The target is the very short patch repair endonuclease from Alphaproteobacteria.

Target sequence: MRSCRSELMSRVRSKDTKIEIAVRKLAHRLGYRFRTNVAKLPGKPDVVFPRFNTALFVHGCFWHGHSCEKGRLPKTNASFWAEKIETTKIRDRRNARELEDLGWRVFELWECQLKDEAQTIDFLKTILRR

Starting minibinder sequence: QSPREAQAEELLELLYFVFMIILRDAKDPKPAIAELRKLFRMVESEIRALMRKAKSPEELAELKKTLANAKGMFEEYVEKLSQ

Modelled complex:
Amino acid sequence: MRSCRSELMSRVRSKDTKIEIAVRKLAHRLGYRFRTNVAKLPGKPDVVFPRFNTALFVHGCFWHGHSCEKGRLPKTNASFWAEKIETTKIRDRRNARELEDLGWRVFELWECQLKDEAQTIDFLKTILRR
Amino acid sequence: QSPREAQAEELLELLYFVFMIILRDAKDPKPAIAELRKLFRMVESEIRALMRKAKSPEELAELKKTLANAKGMFEEYVEKLSQ
Repeated sequence: MRSCRSELMSRVRSKDTKIEIAVRKLAHRLGYRFRTNVAKLPGKPDVVFPRFNTALFVHGCFWHGHSCEKGRLPKTNASFWAEKIETTKIRDRRNARELEDLGWRVFELWECQLKDEAQTIDFLKTILRR
Repeated sequence: QSPREAQAEELLELLYFVFMIILRDAKDPKPAIAELRKLFRMVESEIRALMRKAKSPEELAELKKTLANAKGMFEEYVEKLSQ
């Protein structure tokens, strides 16, 4: 039996998967080798570039609290949402610190930045320098 | 916070996130509003089921507040799509 929660979560996961795939396609097109599903790393980074010792998180703007238009909170129950987003930000910062303590370089790429392919390519080339 | 309260809060969070996806991707308001209504009705039904299982007046009051928040959010987003 499909639950209410399962139906909603399926839609959320589909959106997140789409932006992650877009980044992976760009990285592949540029010739960068990467891994996904590296579960042992703090925060389970969306894309890992082992040869650059680099972990990349691809963040949905709302869920991770970006300052852009896509991160804007609803007026209804705004304090509830502000608290939930702050909790996520604290977790993101903790995961980044843990990765850095393990010797990883940590970067974030936001959903809204993906609309500009040239900018995204420049970002990848900048962080993936040997 | 009770297990039922936590479950209702999670549904509210997920409903909101899905509403944001629909709002941003919508081209035609009529199909988008129908979809918002369908999802809201599904969550409403689930929260009302949790209300019937409430163990105290305090728990019931919190579940009612969560349902009211979901309804207010639904109305807010329908209004946005109608402009």

All structures and binding outcomes here are computed predictions, and none has been checked by experiment.

## Round 1

With Asp25Tyr and Met42Tyr in the binder, is binding to the target tightened or loosened?

Prediction: Loosened greatly, by the look of it. In the starting binder, Asp25 forms a salt bridge with target Lys15, and Met42 rests against target Cys4, Glu7 and Leu8. The variant cannot be placed reliably on the target, so its contacts cannot say which tyrosine is responsible. The starting design remains the running best.

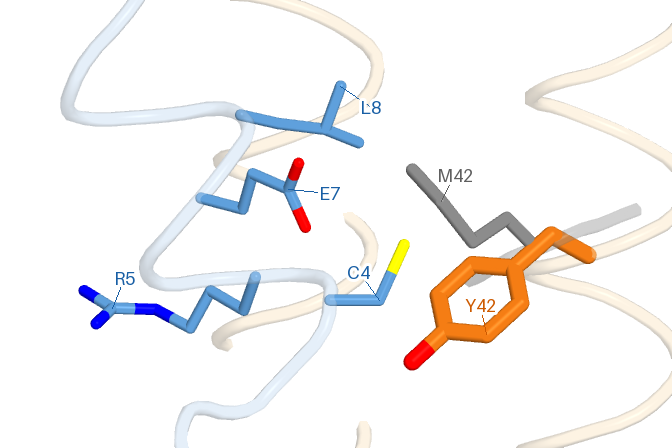
Met42Tyr beside target Cys4, Arg5, Glu7 and Leu8, with the old side chain in gray, the new one in orange and target residues in blue. In every panel, a dashed line is a polar contact in that particular model; the text follows the consensus of the predictions, so the two can differ.

## Round 2

How would you describe the impact of Leu12Tyr and Glu13Met on binding?

Prediction: Strongly positive, most likely. In the binder's first helix, Tyr12 keeps leucine's contacts with target Phe80 and Trp81 and adds hydrogen bonds to target Asn77 and Trp81. Binder Met13 gives up a salt bridge with target Lys84 but still touches that residue and Trp81, and also reaches target Trp63 and Phe80. This aromatic patch seems to suit a hydrogen-bonding ring and a flexible nonpolar chain, though their contributions cannot be separated. Both substitutions are carried forward, despite the loss of binder Asp25's salt bridge.

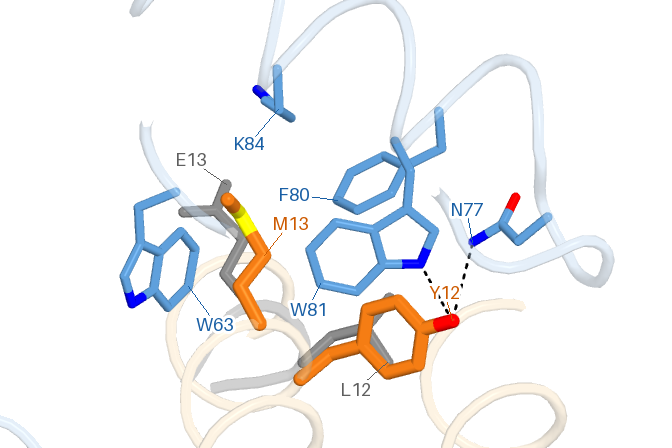
Leu12Tyr and Glu13Met with target Trp63, Asn77, Phe80, Trp81 and Lys84.

## Round 3

What's the binding verdict on Tyr16Val?

Prediction: Indifferent, with no real change. Binder Tyr16 lies against target Phe62, Pro74 and Trp81, whereas the smaller valine reaches only Trp81. The ring appears dispensable, perhaps because contacts form elsewhere, including a hydrogen bond from the binder's Gly72 backbone to target Thr76. The running best keeps Tyr16.

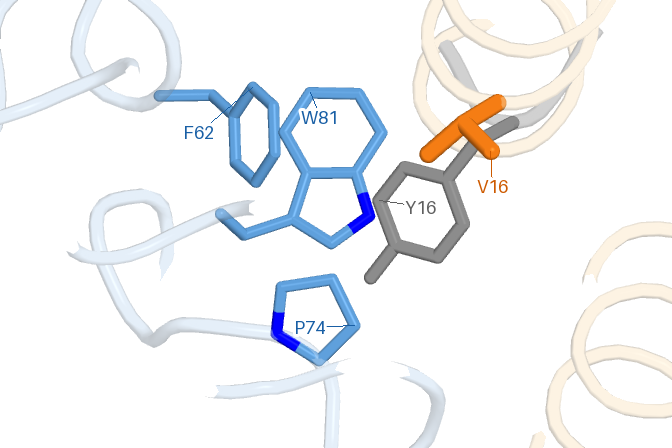
Tyr16Val with target Phe62, Pro74 and Trp81.

## Round 4

If Met13Trp and Tyr16Ile were made, would you call the result a stronger or weaker binder?

Prediction: Much weaker. Binder Trp13 retains methionine's contacts with target Trp63, Phe80 and Lys84 but misses Trp81. Binder Ile16 touches only target Trp81, and binder Tyr12 loses its hydrogen bond to target Asn77. Since valine at position 16 is tolerated with the same reduced contact, the bulky, rigid tryptophan is the likelier cause. Neither substitution is kept.

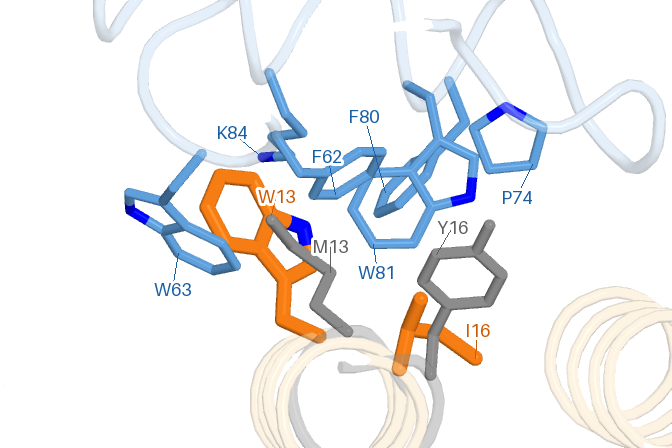
Met13Trp and Tyr16Ile among target Phe62, Trp63, Pro74, Phe80, Trp81 and Lys84.

## Round 5

Do Tyr12Met and Asn69Tyr tighten or loosen binding?

Prediction: They appear to loosen it a great deal. Binder Met12 touches only target Phe80, giving up tyrosine's hydrogen bonds to target Asn77 and Trp81. On the binder's third helix, Asn69 only grazes target Asn77, while Tyr69 meets target Thr76 and Asn77 and hydrogen-bonds to the Thr76 backbone and to Trp81. These new bonds apparently fail to make up for those lost, and the running best stands.

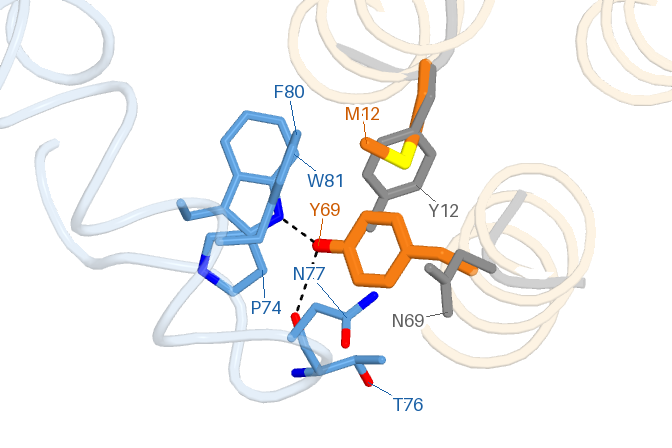
Tyr12Met and Asn69Tyr with target Pro74, Thr76, Asn77, Phe80 and Trp81.

## Round 6

What impact do Tyr12Ala and Ile21Trp have on binding?

Prediction: A very negative one, most likely. Binder Ala12 loses tyrosine's hydrogen bonds and scarcely reaches target Trp81, while binder Glu9 and Met13 lose touch with target Phe80. Binder Trp21 keeps isoleucine's contact with target Lys15 and adds Phe62. Taken with round 5, this suggests that Tyr12 is an anchor, although neither round changes it alone. Both substitutions are dropped.

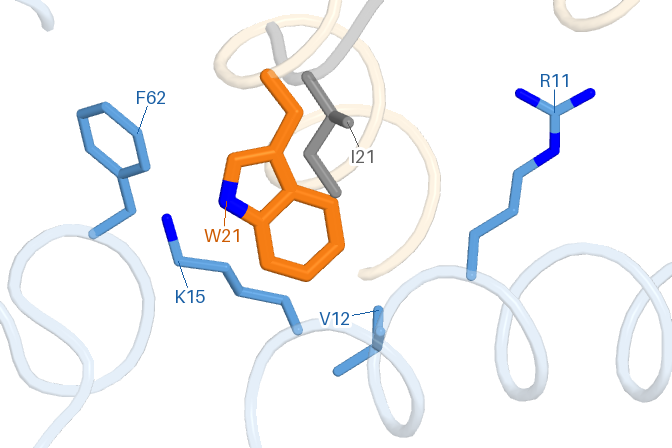
Ile21Trp with target Arg11, Val12, Lys15 and Phe62.

## Round 7

What's the verdict on Tyr16Gly together with Phe17Met?

Prediction: Favorable, with stronger binding. Binder Gly16 leaves target Pro74 and only brushes Phe62 and Trp81. Binder Met17 keeps phenylalanine's contacts with target Val12, Phe62 and Trp63 but releases Lys15, which regains its salt bridge with binder Asp25. Binder Arg24 and Asn69 also settle against target Lys70 and Asn77, respectively, though binder Met13 loses target Trp63 and Trp81. Removing two large rings may let the helix seat differently, but the contacts give no clear explanation. The pair joins the running best.

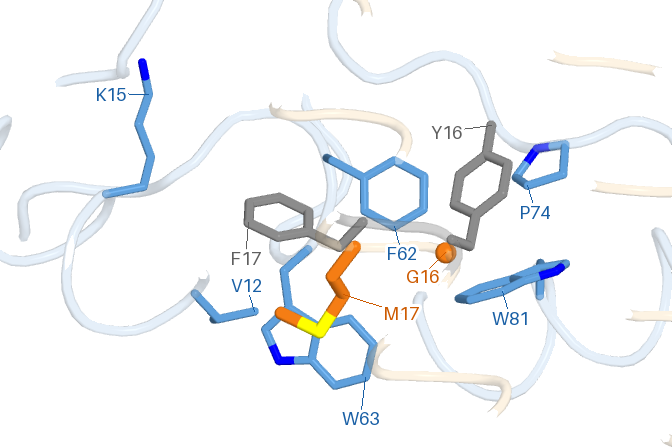
Tyr16Gly and Phe17Met with target Val12, Lys15, Phe62, Trp63, Pro74 and Trp81.

## Round 8

Would Leu11Gln and Gly72Tyr make a stronger or weaker binder?

Prediction: Weaker. Binder Leu11 covers target Cys4 and Arg5, whereas the polar glutamine touches only Cys4. Binder Tyr72 leans against target Thr76 but lacks the backbone hydrogen bond that glycine makes to it. Either loss could account for the decline, and neither substitution is retained.

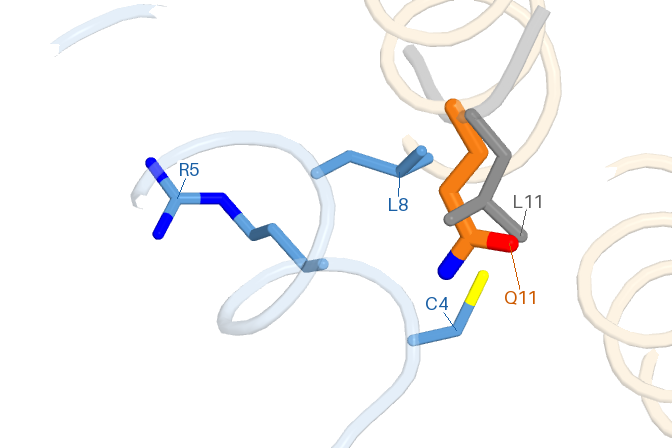
Leu11Gln with target Cys4, Arg5 and Leu8.

## Round 9

With Leu14Phe and Met42His, is binding tightened or loosened?

Prediction: Seemingly neither. Binder Phe14 sits against target Leu8 and Met9 just as leucine does, suggesting room for a larger hydrophobic group. On the binder's second helix, His42 keeps methionine's contact with target Cys4 but loses Glu7. The running best is unchanged.

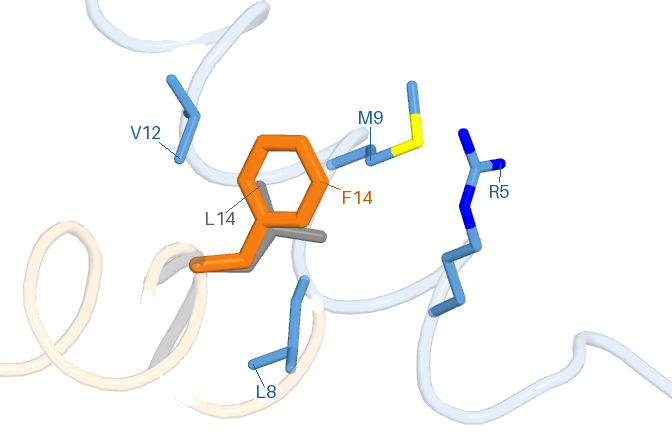
Leu14Phe with target Arg5, Leu8, Met9 and Val12.

## Round 10

How would you describe the effect of Glu9Tyr and Leu39Lys on binding?

Prediction: Sharply negative, most likely. Binder Glu9 touches target Phe80 and pairs with the positive charge of target Lys84; tyrosine loses the salt bridge and hardly meets Phe80. Binder Tyr12 also loses its hold on target Phe80 and Trp81. Binder Lys39 trades leucine's contact with target Arg11 for one with Leu8 and a salt bridge to Glu7. Disruption at the aromatic patch plausibly outweighs that new bridge. The pair is discarded.

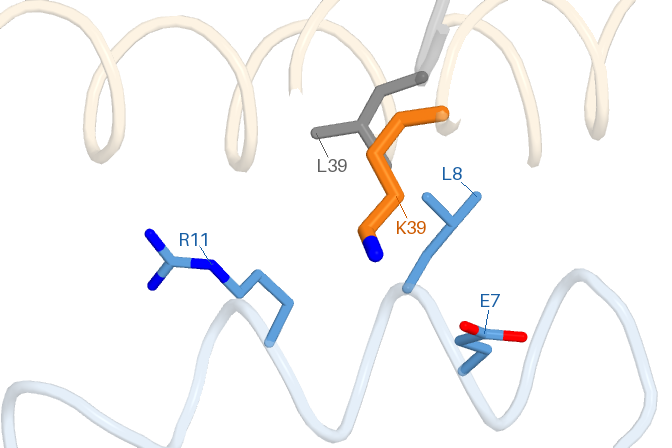
Leu39Lys with target Glu7, Leu8 and Arg11.

## Round 11

What's the binding verdict on Val18Trp and Asn69Tyr?

Prediction: Unfavorable, with much weaker binding. Binder Trp18 keeps valine's contacts with target Leu8 and Arg11, adds Val12 and hydrogen-bonds to the Leu8 backbone. However, binder Asp25 loses its salt bridge to target Lys15, and binder Leu39 parts from target Arg11. Binder Tyr69 touches target Asn77 as asparagine does, so the likelier trouble is the large tryptophan displacing its neighbors. Neither substitution goes forward.

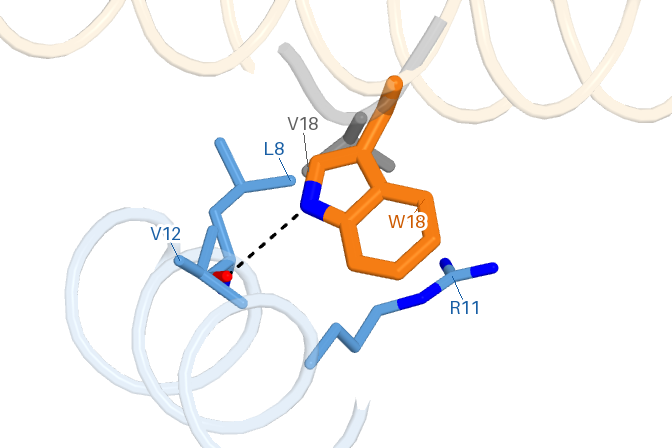
Val18Trp with target Leu8, Arg11 and Val12.

## Round 12

If Glu62Lys were made, would you call the binder stronger or weaker?

Prediction: Neither; comparable to before. Position 62, on the binder's third helix, makes no consistent contact with the target as either residue, which probably explains why reversing its charge matters so little. The running best keeps glutamate.

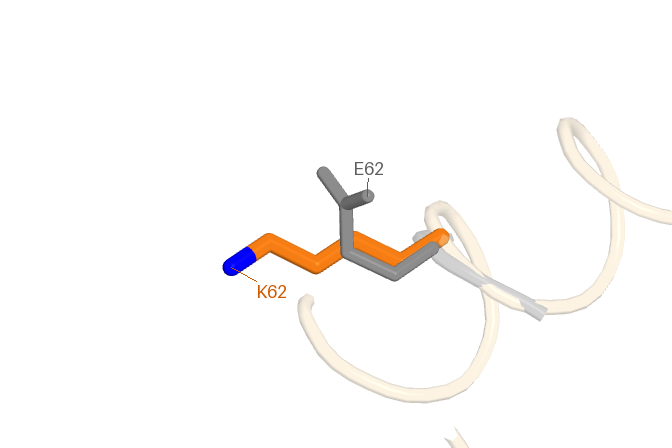
Glu62Lys on the binder, with no target residue near enough to be drawn.

## Round 13

Is binding tightened or loosened by Leu14Val and Met73Asp?

Prediction: Greatly loosened, it appears. Binder Val14 still touches target Leu8 and Met9, though with a shorter side chain. Binder Met73 lies against target Pro74 and Trp81, whereas aspartate leaves both for Thr76. A charge beside those largely nonpolar rings is probably costly, but the smaller valine may contribute too. Both substitutions are set aside.

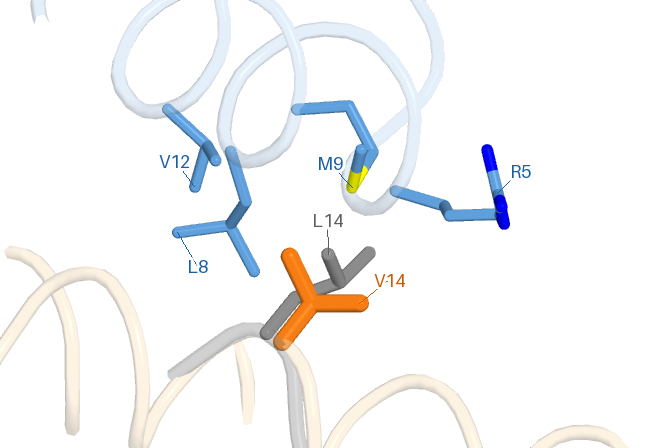
Leu14Val with target Arg5, Leu8, Met9 and Val12.

## Round 14

How would you describe the impact of Met20Gln on binding?

Prediction: Positive, most likely. Binder Gln20 preserves methionine's contact with target Phe62 and adds a hydrogen bond to the backbone of target Lys70. A chain of similar length with an amide tip seems well suited to a spot where a ring and an accessible backbone lie together. Among other shifts, binder Met13 regains target Trp63 and Trp81 while leaving Lys84. Gln20 enters the running best.

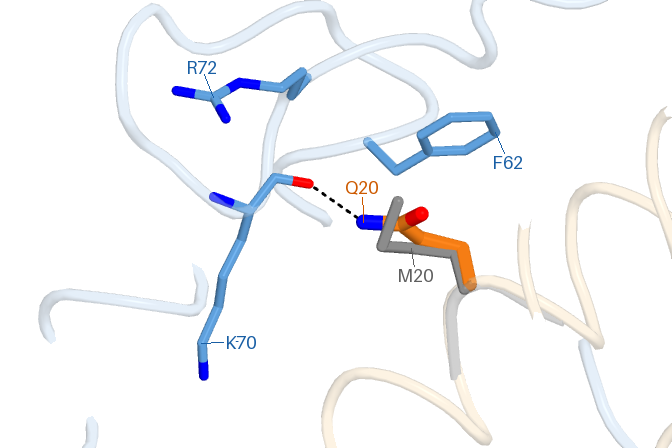
Met20Gln with target Phe62, Lys70 and Arg72.

## Round 15

What's the verdict on Met42Leu combined with Asn69Tyr?

Prediction: Indifferent, with binding essentially unchanged. Binder Met42 spans target Cys4, Glu7 and Leu8, while leucine merely skims Cys4. Binder Tyr69 maintains the contact with target Asn77. Its tolerance here suggests that the accompanying substitutions drive the declines in rounds 5 and 11. The running best stays as it is.

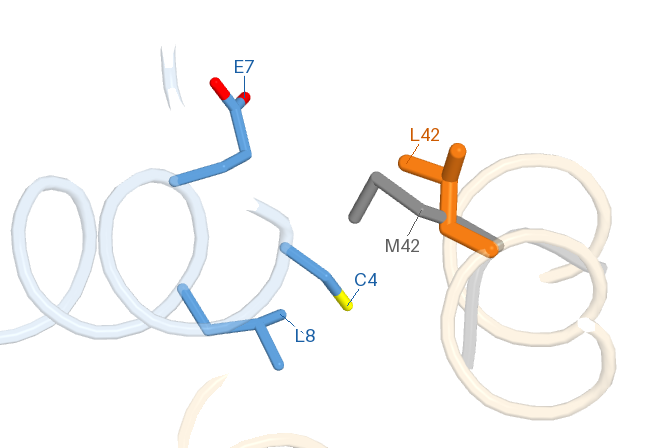
Met42Leu with target Cys4, Glu7 and Leu8.

## Round 16

Would Glu46Asp and Gly72Ala give a stronger or weaker binder?

Prediction: Neither; about the same. Either acid at binder position 46 makes only glancing contact with target Cys4. Binder Ala72 touches target Thr76 in place of glycine's backbone hydrogen bond, so that bond seems nonessential. Neither substitution is adopted.

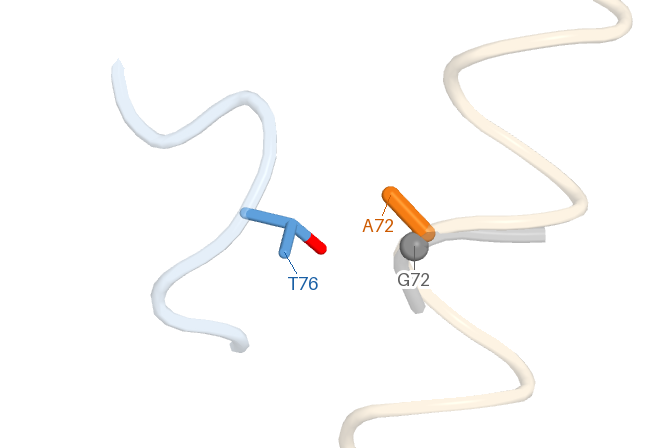
Gly72Ala with target Thr76.

## Round 17

With Gln20Ile and Ile21Val, is binding tightened or loosened?

Prediction: Loosened, by the look of it. Binder Ile20 still meets target Phe62, but its hydrocarbon side chain cannot hydrogen-bond to the target's Lys70 backbone. Binder Val21 keeps the contact with target Lys15. The lost bond is a plausible cause, consistent with round 14, although shortening position 21 may also matter. The running best holds.

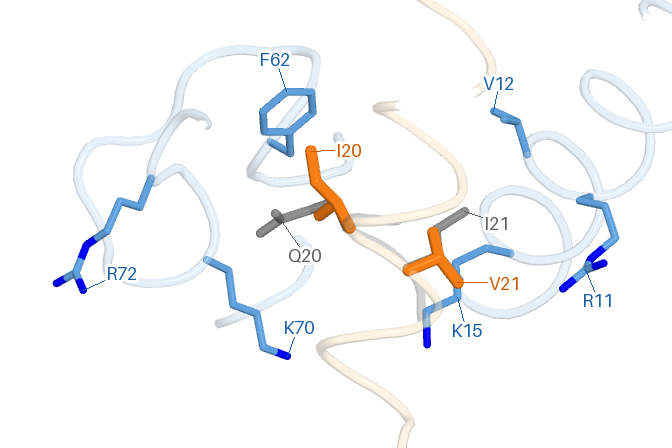
Gln20Ile and Ile21Val with target Arg11, Val12, Lys15, Phe62, Lys70 and Arg72.

## Round 18

What is the impact of Met13Glu and Ile21Met on binding?

Prediction: Negative, most likely. Binder Glu13 restores the salt bridge to target Lys84 and still touches Phe80, but gives up methionine's contacts with target Trp63 and Trp81. Binder Met21 meets target Lys15 as isoleucine does. Covering the tryptophans thus seems worth more than the charge pair, though position 13 is not tested alone. Neither substitution is kept.

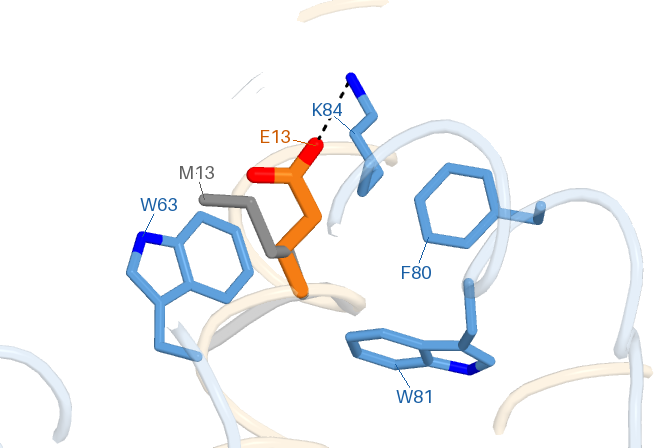
Met13Glu with target Trp63, Phe80, Trp81 and Lys84.

## Which design comes out best?

The design from round 14 is the overall best and is predicted to bind far better than the start. It carries Leu12Tyr, Glu13Met, Tyr16Gly, Phe17Met and Met20Gln.

Final sequence: QSPREAQAEELYMLLGMVFQIILRDAKDPKPAIAELRKLFRMVESEIRALMRKAKSPEELAELKKTLANAKGMFEEYVEKLSQ

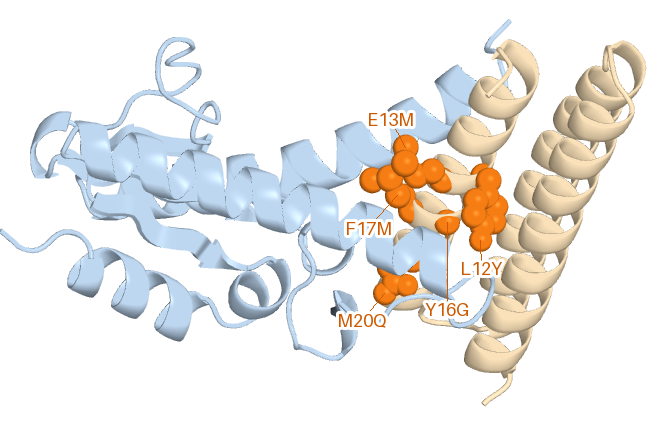
The whole final complex, with the target in pale blue, the binder in pale orange and side chains that differ from the start as orange spheres.

## What does this target want from a binder?

The predictions favor close coverage of the target's aromatic patch at Trp63, Phe80 and Trp81. On the binder, that means a hydrogen-bonding ring at position 12, as tyrosine provides, and flexible nonpolar methionines at 13, 17 and 73. Binder position 16 can be small, and position 20 does best with a glutamine that touches target Phe62 while bonding to the Lys70 backbone.

Along the target helix from Cys4 to Lys15, the favored designs place hydrophobic side chains of moderate size at binder positions 11, 14, 18, 21 and 39, with phenylalanine apparently tolerated at 14. Modelled salt bridges complete the interface, joining binder Glu9, Glu10, Arg24, Asp25 and Glu35 to target Lys84, Arg5, Glu111, Lys15 and Arg11, respectively. Binder Glu76 hydrogen-bonds to the target loop at Lys75 and Thr76.

The predictions argue against replacing binder Tyr12 or Glu9, putting tryptophan at 13 or 18, placing an acid at 13 or 73, or removing the amide at 20. Most of these cautions are inferred from paired substitutions. Throughout, an added hydrogen bond or salt bridge seems to help only when the binder keeps its hold on the aromatic patch and the new side chain fits among its neighbors.